# Side-chain changes in a minibinder against Mfla_1706

The target is the nucleotide-binding protein Mfla_1706 from Methylobacillus flagellatus.

Target sequence: MPSFDISSEVDMVALKNAVDVAGRQIANRYDFKGTSASIELNEKDGLITLHGDSDFQLDQIKAILLPAMEKKEADSAKRLDHQDVQKISGNKVKQVLKIKAGIDAELAKKIVRLLKDSGLKVQASIQGDEVRVTGAKRDVLQEVIAFVRKSITDFPLQFGNFRD

Starting binder sequence: MFYFLRSRARGLSPEEKERLFEEALERFIEQAAPGLDAESKREIAEAFRALFASGDEADYARVFALLQEALPRYDPETIEGLIRLMDFYYERLQ

Predicted starting complex, target first:
């Protein structure tokens, strides 16, 4: 039976470039000079760490980072899971942004429920960090793609791995 | 200030979400421009509300002008970035 997968893979090259853009602006702009502003990407753990003198300065950094991310990969800023701001020594602040990749259990269940409630003649199954959609007709699978794109707008999705 | 606003907004009505976002925006402006008078802060918040409702160029230009005046030490690129960040937070609240 025809099938495809719903996934959400991170473009790590685009992400590294965006973090580098933000880091260069922090290093070169006068309004960051003499401050504790910094940005660091931990690729292995999928974390962006921000440091600053205030919550406002963390927002200044994000005002650079988020557009730079989306310039290279549309909707990629939606991957950021903003952790609580932490107060650290010297009245400085730190914030971790977790980079969400793949389809987590909550989103996977939401997609399965949406397809079940849609009346579209497909079966959806959770396959690790992806959702597989199987149906008798390719036309219906295209309708599923359009429906999911319209229904899930708060996280980037890819549709691929089409099989007969 | 705006981080996790989405989780706080879960189950709220559209009107309650708008109020929650407006509160966060006023606090943001207070931190960015601590000497700014209450009327000016309210005017900025109202301009953002108009921009979010319309999305048109005139409302964007008004927000930009008000922020540039309130934050004179920041270059236009920073002001544009802050507007985009507020739009990002607003969209995620919806």
């Amino acid at each position: 039976m025809p099938s495809f997968d719903i996934s959400s893979e991170v473009d790590m090259v685009a992400l590294k470039n965006a973090v580098d853009v933000a880091g260069r602006q922090i290093a070169n702009r006068y309004d960051f000079k003499g401050t504790s502003a910094s940005i660091e990407l931990n690729e292995k753990d999928g974390l962006i760490t921000l440091h600053g003198d205030s919550d406002f300065q963390l927002d200044q950094i994000k005002a650079i980072l988020l557009p730079a991310m989306e310039k290279k990969e549309a909707d990629s800023a939606k991957r950021l899971d903003h952790q609580d701001v932490q107060k650290i020594s010297g009245n400085k602040v730190k914030q971790v942004l977790k980079i969400k990749a793949g389809i987590d259990a909550e989103l996977a269940k939401k997609i399965v429920r949406l397809l079940k409630d849609s009346g579209l003649k497909v079966q959806a199954s959770i396959q690790g960090d992806e959702v597989r959609v199987t149906g008798a007709k390719r036309d219906v699978l295209q309708e599923v793609i359009a429906f999911v794109r319209k229904s899930i707008t708060d996280f980037p999705l890819q549709f691929g791995n089409f099989r007969d | 200030m705006f981080y996790f606003l989405r989780s706080r907004a879960r189950g709220l009505s559209p009107e309650e979400k708008e109020r929650l976002f407006e509160e966060a925006l006023e606090r943001f402006i207070e931190q960015a421009a601590p000497g700014l008078d209450a009327e000016s802060k309210r005017e900025i918040a109202e301009a953002f509300r108009a921009l979010f409702a319309s999305g048109d160029e005139a409302d964007y230009a008004r927000v930009f002008a008000l922020l540039q005046e309130a934050l004179p030490r920041y270059d236009p690129e920073t002001i544009e970035g802050l507007i985009r960040l507020m739009d990002f937070y607003y969209e995620r609240l919806q």

All structures and binding changes here come from a model's prediction and assessment of each variant's interface, not from measurement.

## The binder's loops and helix 5

The first candidate combines two loop mutations, Y3→F and Y74→S, and is expected to leave affinity about where it was. At binder position 3, phenylalanine still rests against target V85 but trades H82 for Q95. The binder's Y74 lies across target D31, F56 and Q60, whereas serine only grazes D31 and Q60. New contacts, from binder L71 to target F56 and binder L82 to target D59, may compensate. The starting design remains the parent, the best design so far.

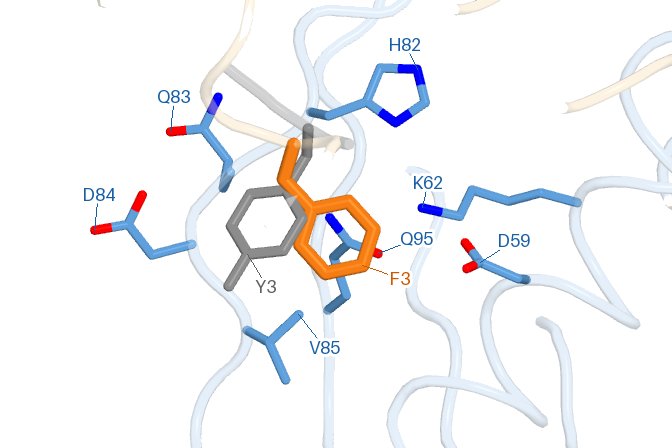
Y3→F near target H82, V85 and Q95, with the old side chain in gray, the new one in orange and target residues in blue. Each close-up shows one of several predicted models, with close polar atoms joined by dashes; the description keeps to bonds found in a majority of the models.

Pairing Y74→A with R84→F, in helix 5, is expected to reduce affinity. The pair removes the tyrosine ring from target D31, F56 and Q60 and replaces an arginine that leans on target P67. The model cannot place this candidate reliably, so its new contacts are unknown, and neither mutation is kept.

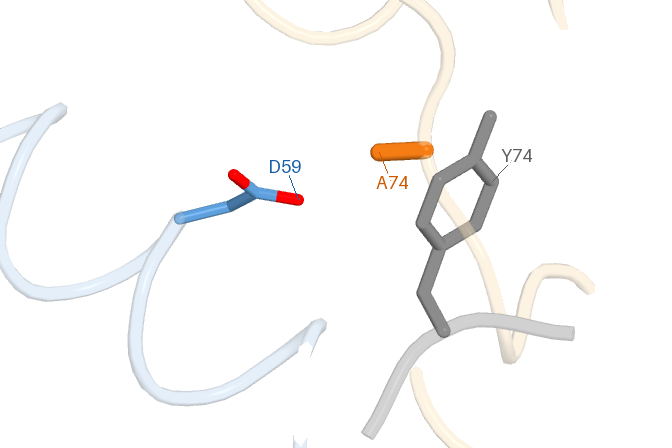
Y74→A near target D59, with the old binder laid onto the new pose.

With Y3→F and F88→W, predicted affinity hardly moves. In helix 5, F88 sits against target L66 and A77; the larger tryptophan meets target H82 instead, while binder F3 touches target D55 and V85. The binder shifts, and its Y74 exchanges its packing for a hydrogen bond to target Q60. Gains and losses seem to cancel, and the parent stands.

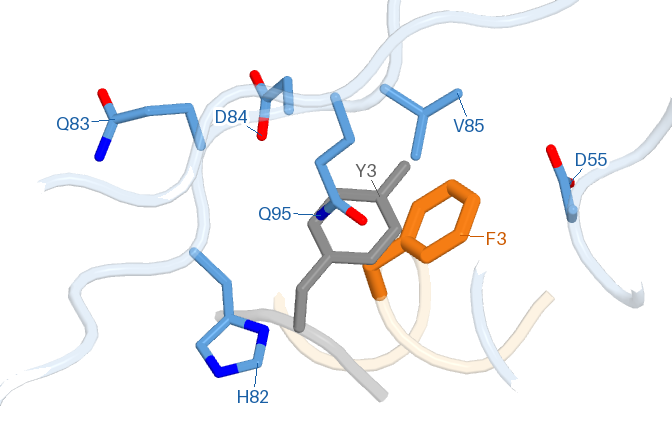
Y3→F among target D55, H82, V85 and Q95.

On its own, Y74→A is expected to weaken binding, and it is set aside. A methyl group can hardly cover target D31, F56 and Q60 as tyrosine does, though the new pose is too uncertain to inspect. Size may not be the whole explanation, since serine is tolerated alongside Y3→F. The hydroxyl shared by serine and tyrosine could matter, as could the loop's shape.

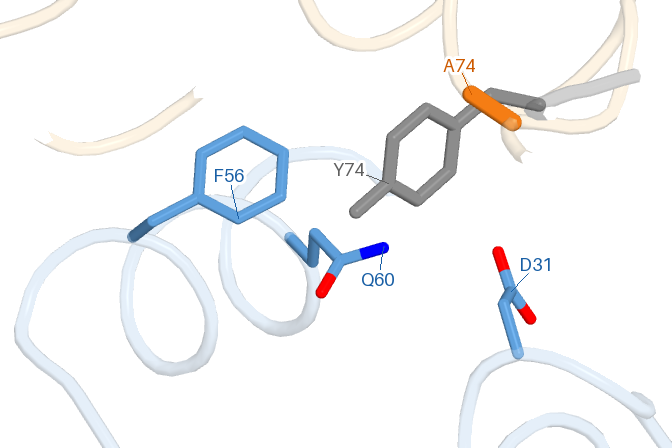
Y74→A beside target D31, F56 and Q60.

The single mutation F88→Y is expected to enhance affinity greatly. Where phenylalanine meets target L66 and A77, tyrosine lies against target H82 and hydrogen-bonds to the backbone of L80. The binder also resettles: its Q31 reaches target F56, its L82 reaches target A63, and its Y74 swaps packing for a hydrogen bond to target Q60. The tryptophan candidate makes several of the same moves without benefit, which suggests that a smaller ring tipped with a hydroxyl suits this stretch of accessible backbone. This candidate becomes the parent.

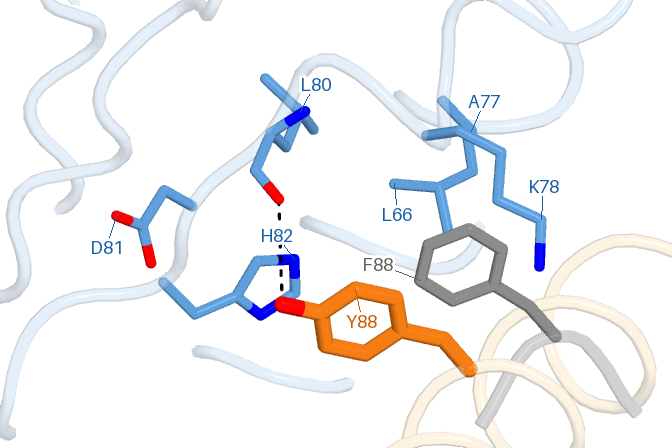
F88→Y with target L66, A77, L80 and H82.

Together, Y74→Q and G81→I are expected to reduce affinity sharply. In the parent, Y74 bonds to target Q60, and G81 in helix 5 just brushes target A63 and P67. Glutamine may fail to replace that bond, or a branched isoleucine may crowd the target's helix. No dependable pose emerges to distinguish these ideas, and both mutations are dropped.

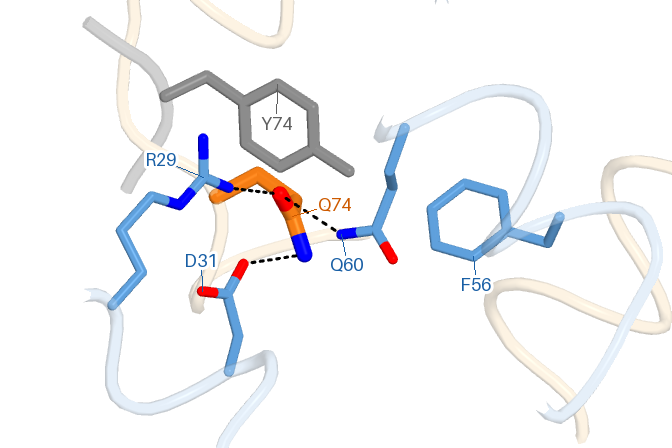
Y74→Q near target R29, D31, F56 and Q60.

## Around target Y30 and F56

Little change in affinity is predicted for R73→F with E91→W. At binder loop position 73, arginine and phenylalanine both merely skim target Y30. In helix 5, E91 gives up a salt bridge to target K78, and tryptophan finds no lasting partner. Binder Y3 gains a hydrogen bond to target D84, while binder Y88 loses its bond to target L80. The parent is retained.

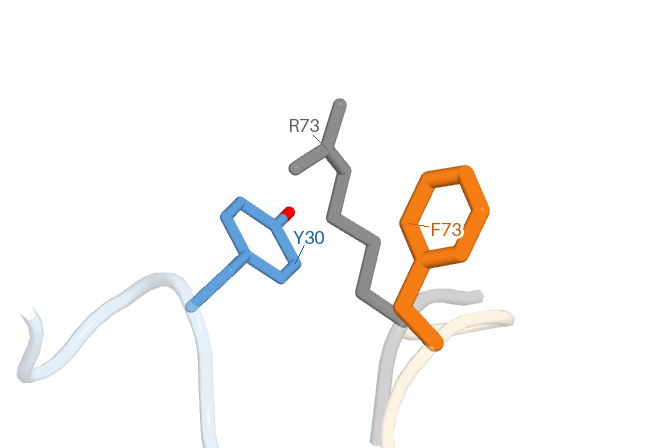
R73→F beside target Y30.

The candidate carrying R73→L is expected to bind about as well as the parent and does not replace it. Leucine loses even the light touch on target Y30. Binder Y3 gains a hydrogen bond to target Q95 and binder R6 a salt bridge to target D84, while the links to target L80 and K78 disappear again. These polar contacts appear exchangeable, so the L80 bond alone may not explain the value of binder Y88.

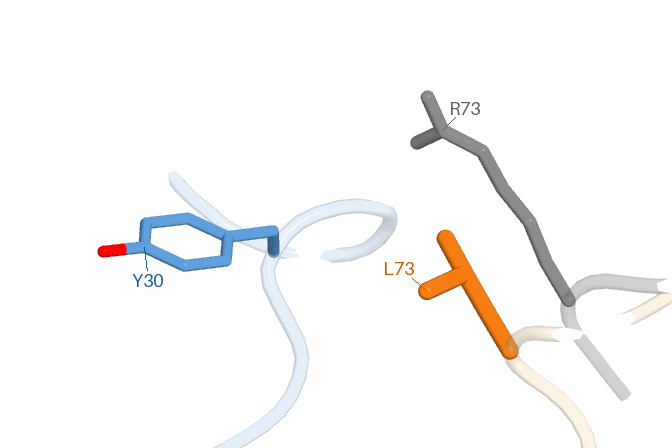
R73→L beside target Y30.

In helix 2, Q31→E is expected to lower affinity. Both side chains rest on target F56, but the salt bridge from binder E91 to target K78 is lost. A plausible cost is placing a negative charge against an aromatic ring, in a target segment that already carries D55 and D59. Glutamine stays.

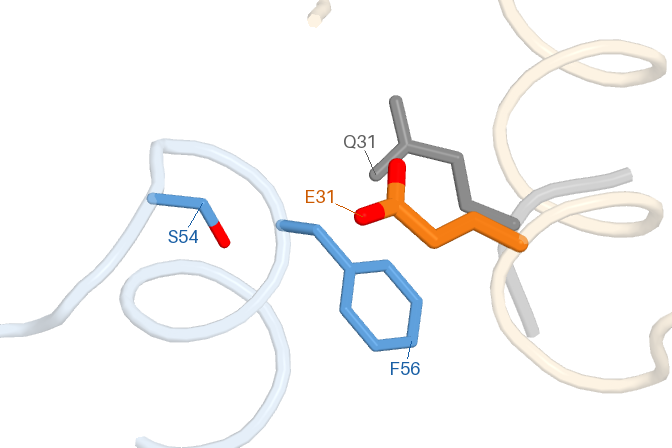
Q31→E next to target S54 and F56.

## Along the target helix from D59 to E70

Combining L82→Y and R84→F, both in helix 5, is expected to enhance affinity by a large margin. Binder Y82 keeps leucine's contact with target A63 and adds both packing and a hydrogen bond to Q60. Binder F84 replaces a salt bridge to target E70 with a ring laid over L66, P67 and E70, probably burying nonpolar surface. As the pose adjusts, binder Y74 regains target D31 and hydrogen-bonds to it, while the bonds to target L80 and K78 go. Neither mutation can take the credit alone, and the earlier poor showing of R84→F may reflect its partner, Y74→A. Both mutations pass into the new parent.

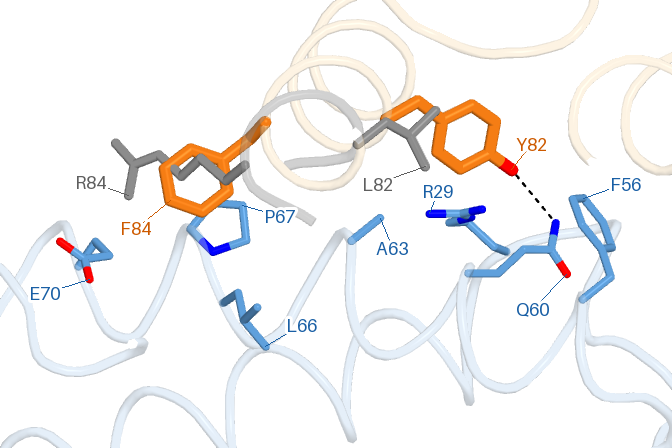
L82→Y and R84→F with target Q60, A63, L66, P67 and E70.

For Y3→M with L85→W, the expectation is reduced affinity. Methionine adds target H82 and Q95 to the contact with V85. Binder L85 nestles among target D59, K62 and A63, and tryptophan extends this to L66 and H82. Yet binder Y74 loses its hydrogen bond to target Q60, and binder Y89 loses both its bond and its packing with target D59. The bulky indole may be displacing well-matched polar groups, although its effect is not isolated. The parent is unchanged.

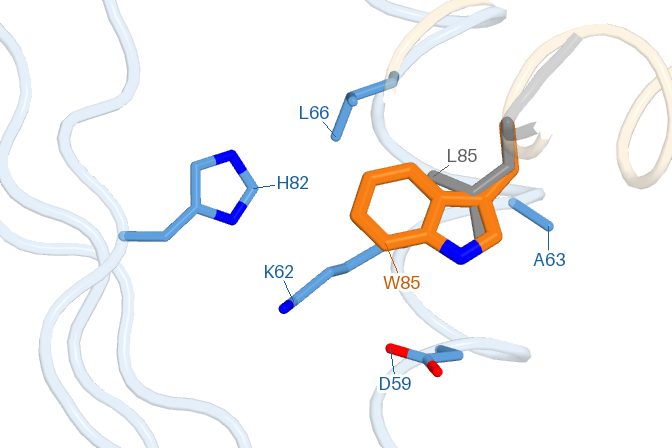
L85→W among target D59, K62, A63, L66 and H82.

## Target Y30 and the patch from D55 to Q60

Made alone on this parent, R73→F is expected to enhance affinity slightly. Arginine now lies against target Y30 and phenylalanine makes only glancing contact, so the local packing does not explain the gain. The benefit may be indirect: binder M1 picks up target D55, and binder Y3 meets target H82 and hydrogen-bonds to the backbone of V85. The mutation is carried forward.

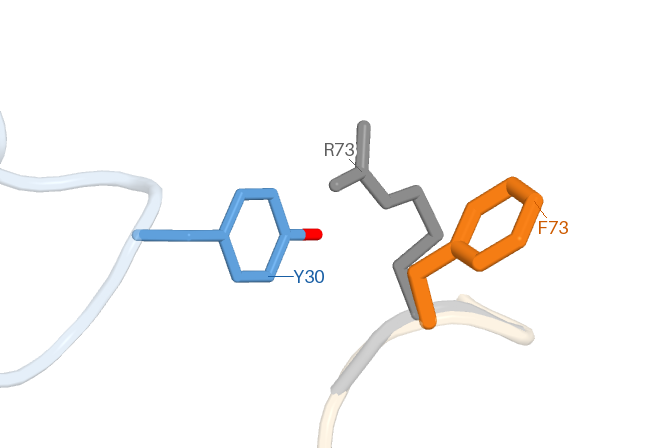
R73→F shown with target Y30.

At the binder's N-terminus, M1→Y brings a steep fall in predicted affinity. Methionine lies along target D55 and F56, with its backbone hydrogen-bonded to D59. A rigid ring may not fit where the flexible chain does, but the model finds no trustworthy placement for this candidate. The parent keeps M1.

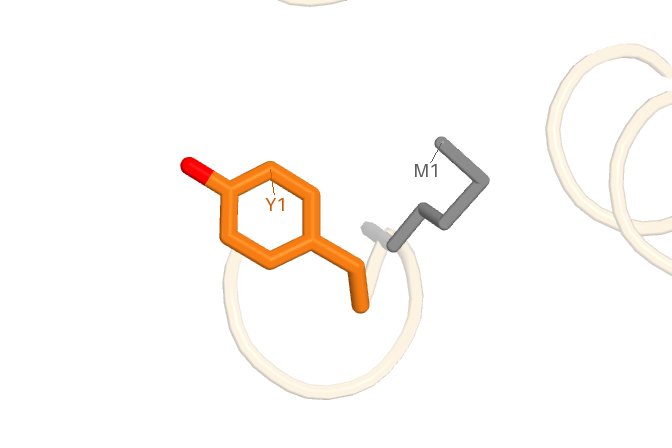
M1→Y with the old binder laid onto the new pose and no target residue close enough to be drawn.

A candidate with Q31→W and Y89→N is expected to bind far more weakly. Tryptophan keeps glutamine's contact with target F56 and adds Q60. In helix 5, however, Y89 hydrogen-bonds to target D59 and K62, and the shorter asparagine holds on to neither. The recently gained contacts of binder M1 and Y3 vanish too. Losing tyrosine's reach is a likely cause, though tryptophan may contribute, and neither mutation is adopted.

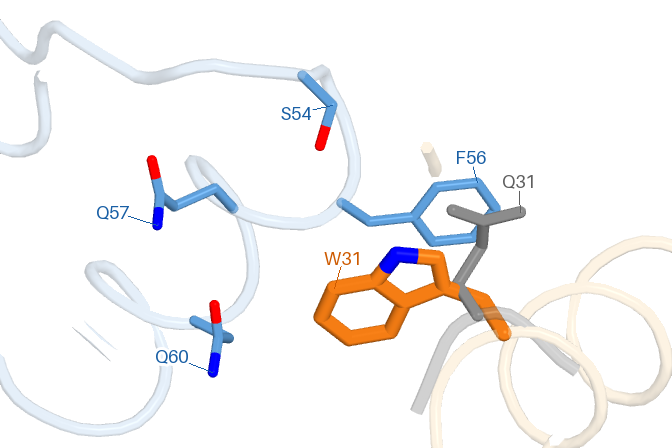
Q31→W near target S54, F56, Q57 and Q60.

The loop mutation F73→V leaves expected affinity essentially unchanged. In place of the ring's faint contact, the valine backbone hydrogen-bonds to target Y30, and binder R6 forms a salt bridge with target D154. These additions bring no clear advantage, so the parent keeps F73.

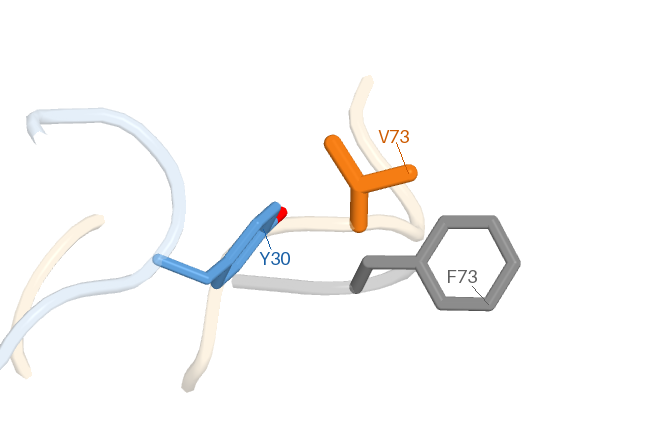
F73→V beside target Y30.

## The whole interface

The best-ranked design carries R73→F, L82→Y, R84→F and F88→Y. Its interface is modelled with confidence, and its predicted affinity is far above that of the starting binder.

Final binder sequence: MFYFLRSRARGLSPEEKERLFEEALERFIEQAAPGLDAESKREIAEAFRALFASGDEADYARVFALLQEALPFYDPETIEGYIFLMDYYYERLQ

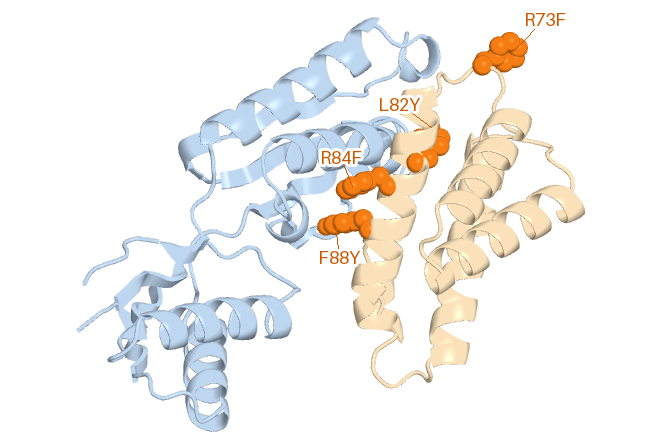
The final complex, with the target in pale blue, the binder in pale orange and the side chains that differ from the start as orange spheres.

The predictions favor a binder whose helix 5 carries the interface with aromatic side chains, bearing hydroxyls where the target offers polar partners. Binder Y82 bonds to target Q60, and binder Y89 to target D59 and K62. Binder Y88, the clearest single improvement, ends up against target L66, A77 and H82, bonding to H82 and the A77 backbone. Among these tyrosines, the favored residues are nonpolar: phenylalanine at 84, introduced together with Y82, covers target L66 and P67, and a moderately sized leucine at 85 fits against target D59, K62 and A63.

Around that helix, the preferred design surrounds target F56 with the uncharged side chains of M1, F28, Q31 and A32. It adds hydrogen bonds from binder Y3, Y74 and T78 to target V85, Q60 and R29, respectively. Binder position 73 tolerates varied side chains with little predicted effect.

The predictions argue against alanine at binder position 74, glutamate at 31 and tyrosine at 1. Less certainly, because the mutations come in pairs, they also disfavor extra bulk at 81 or 85 and a short side chain at 89. Touching more of this target does not by itself raise predicted affinity, particularly when the hydrogen bonds to its D59 and Q60 are lost along the way.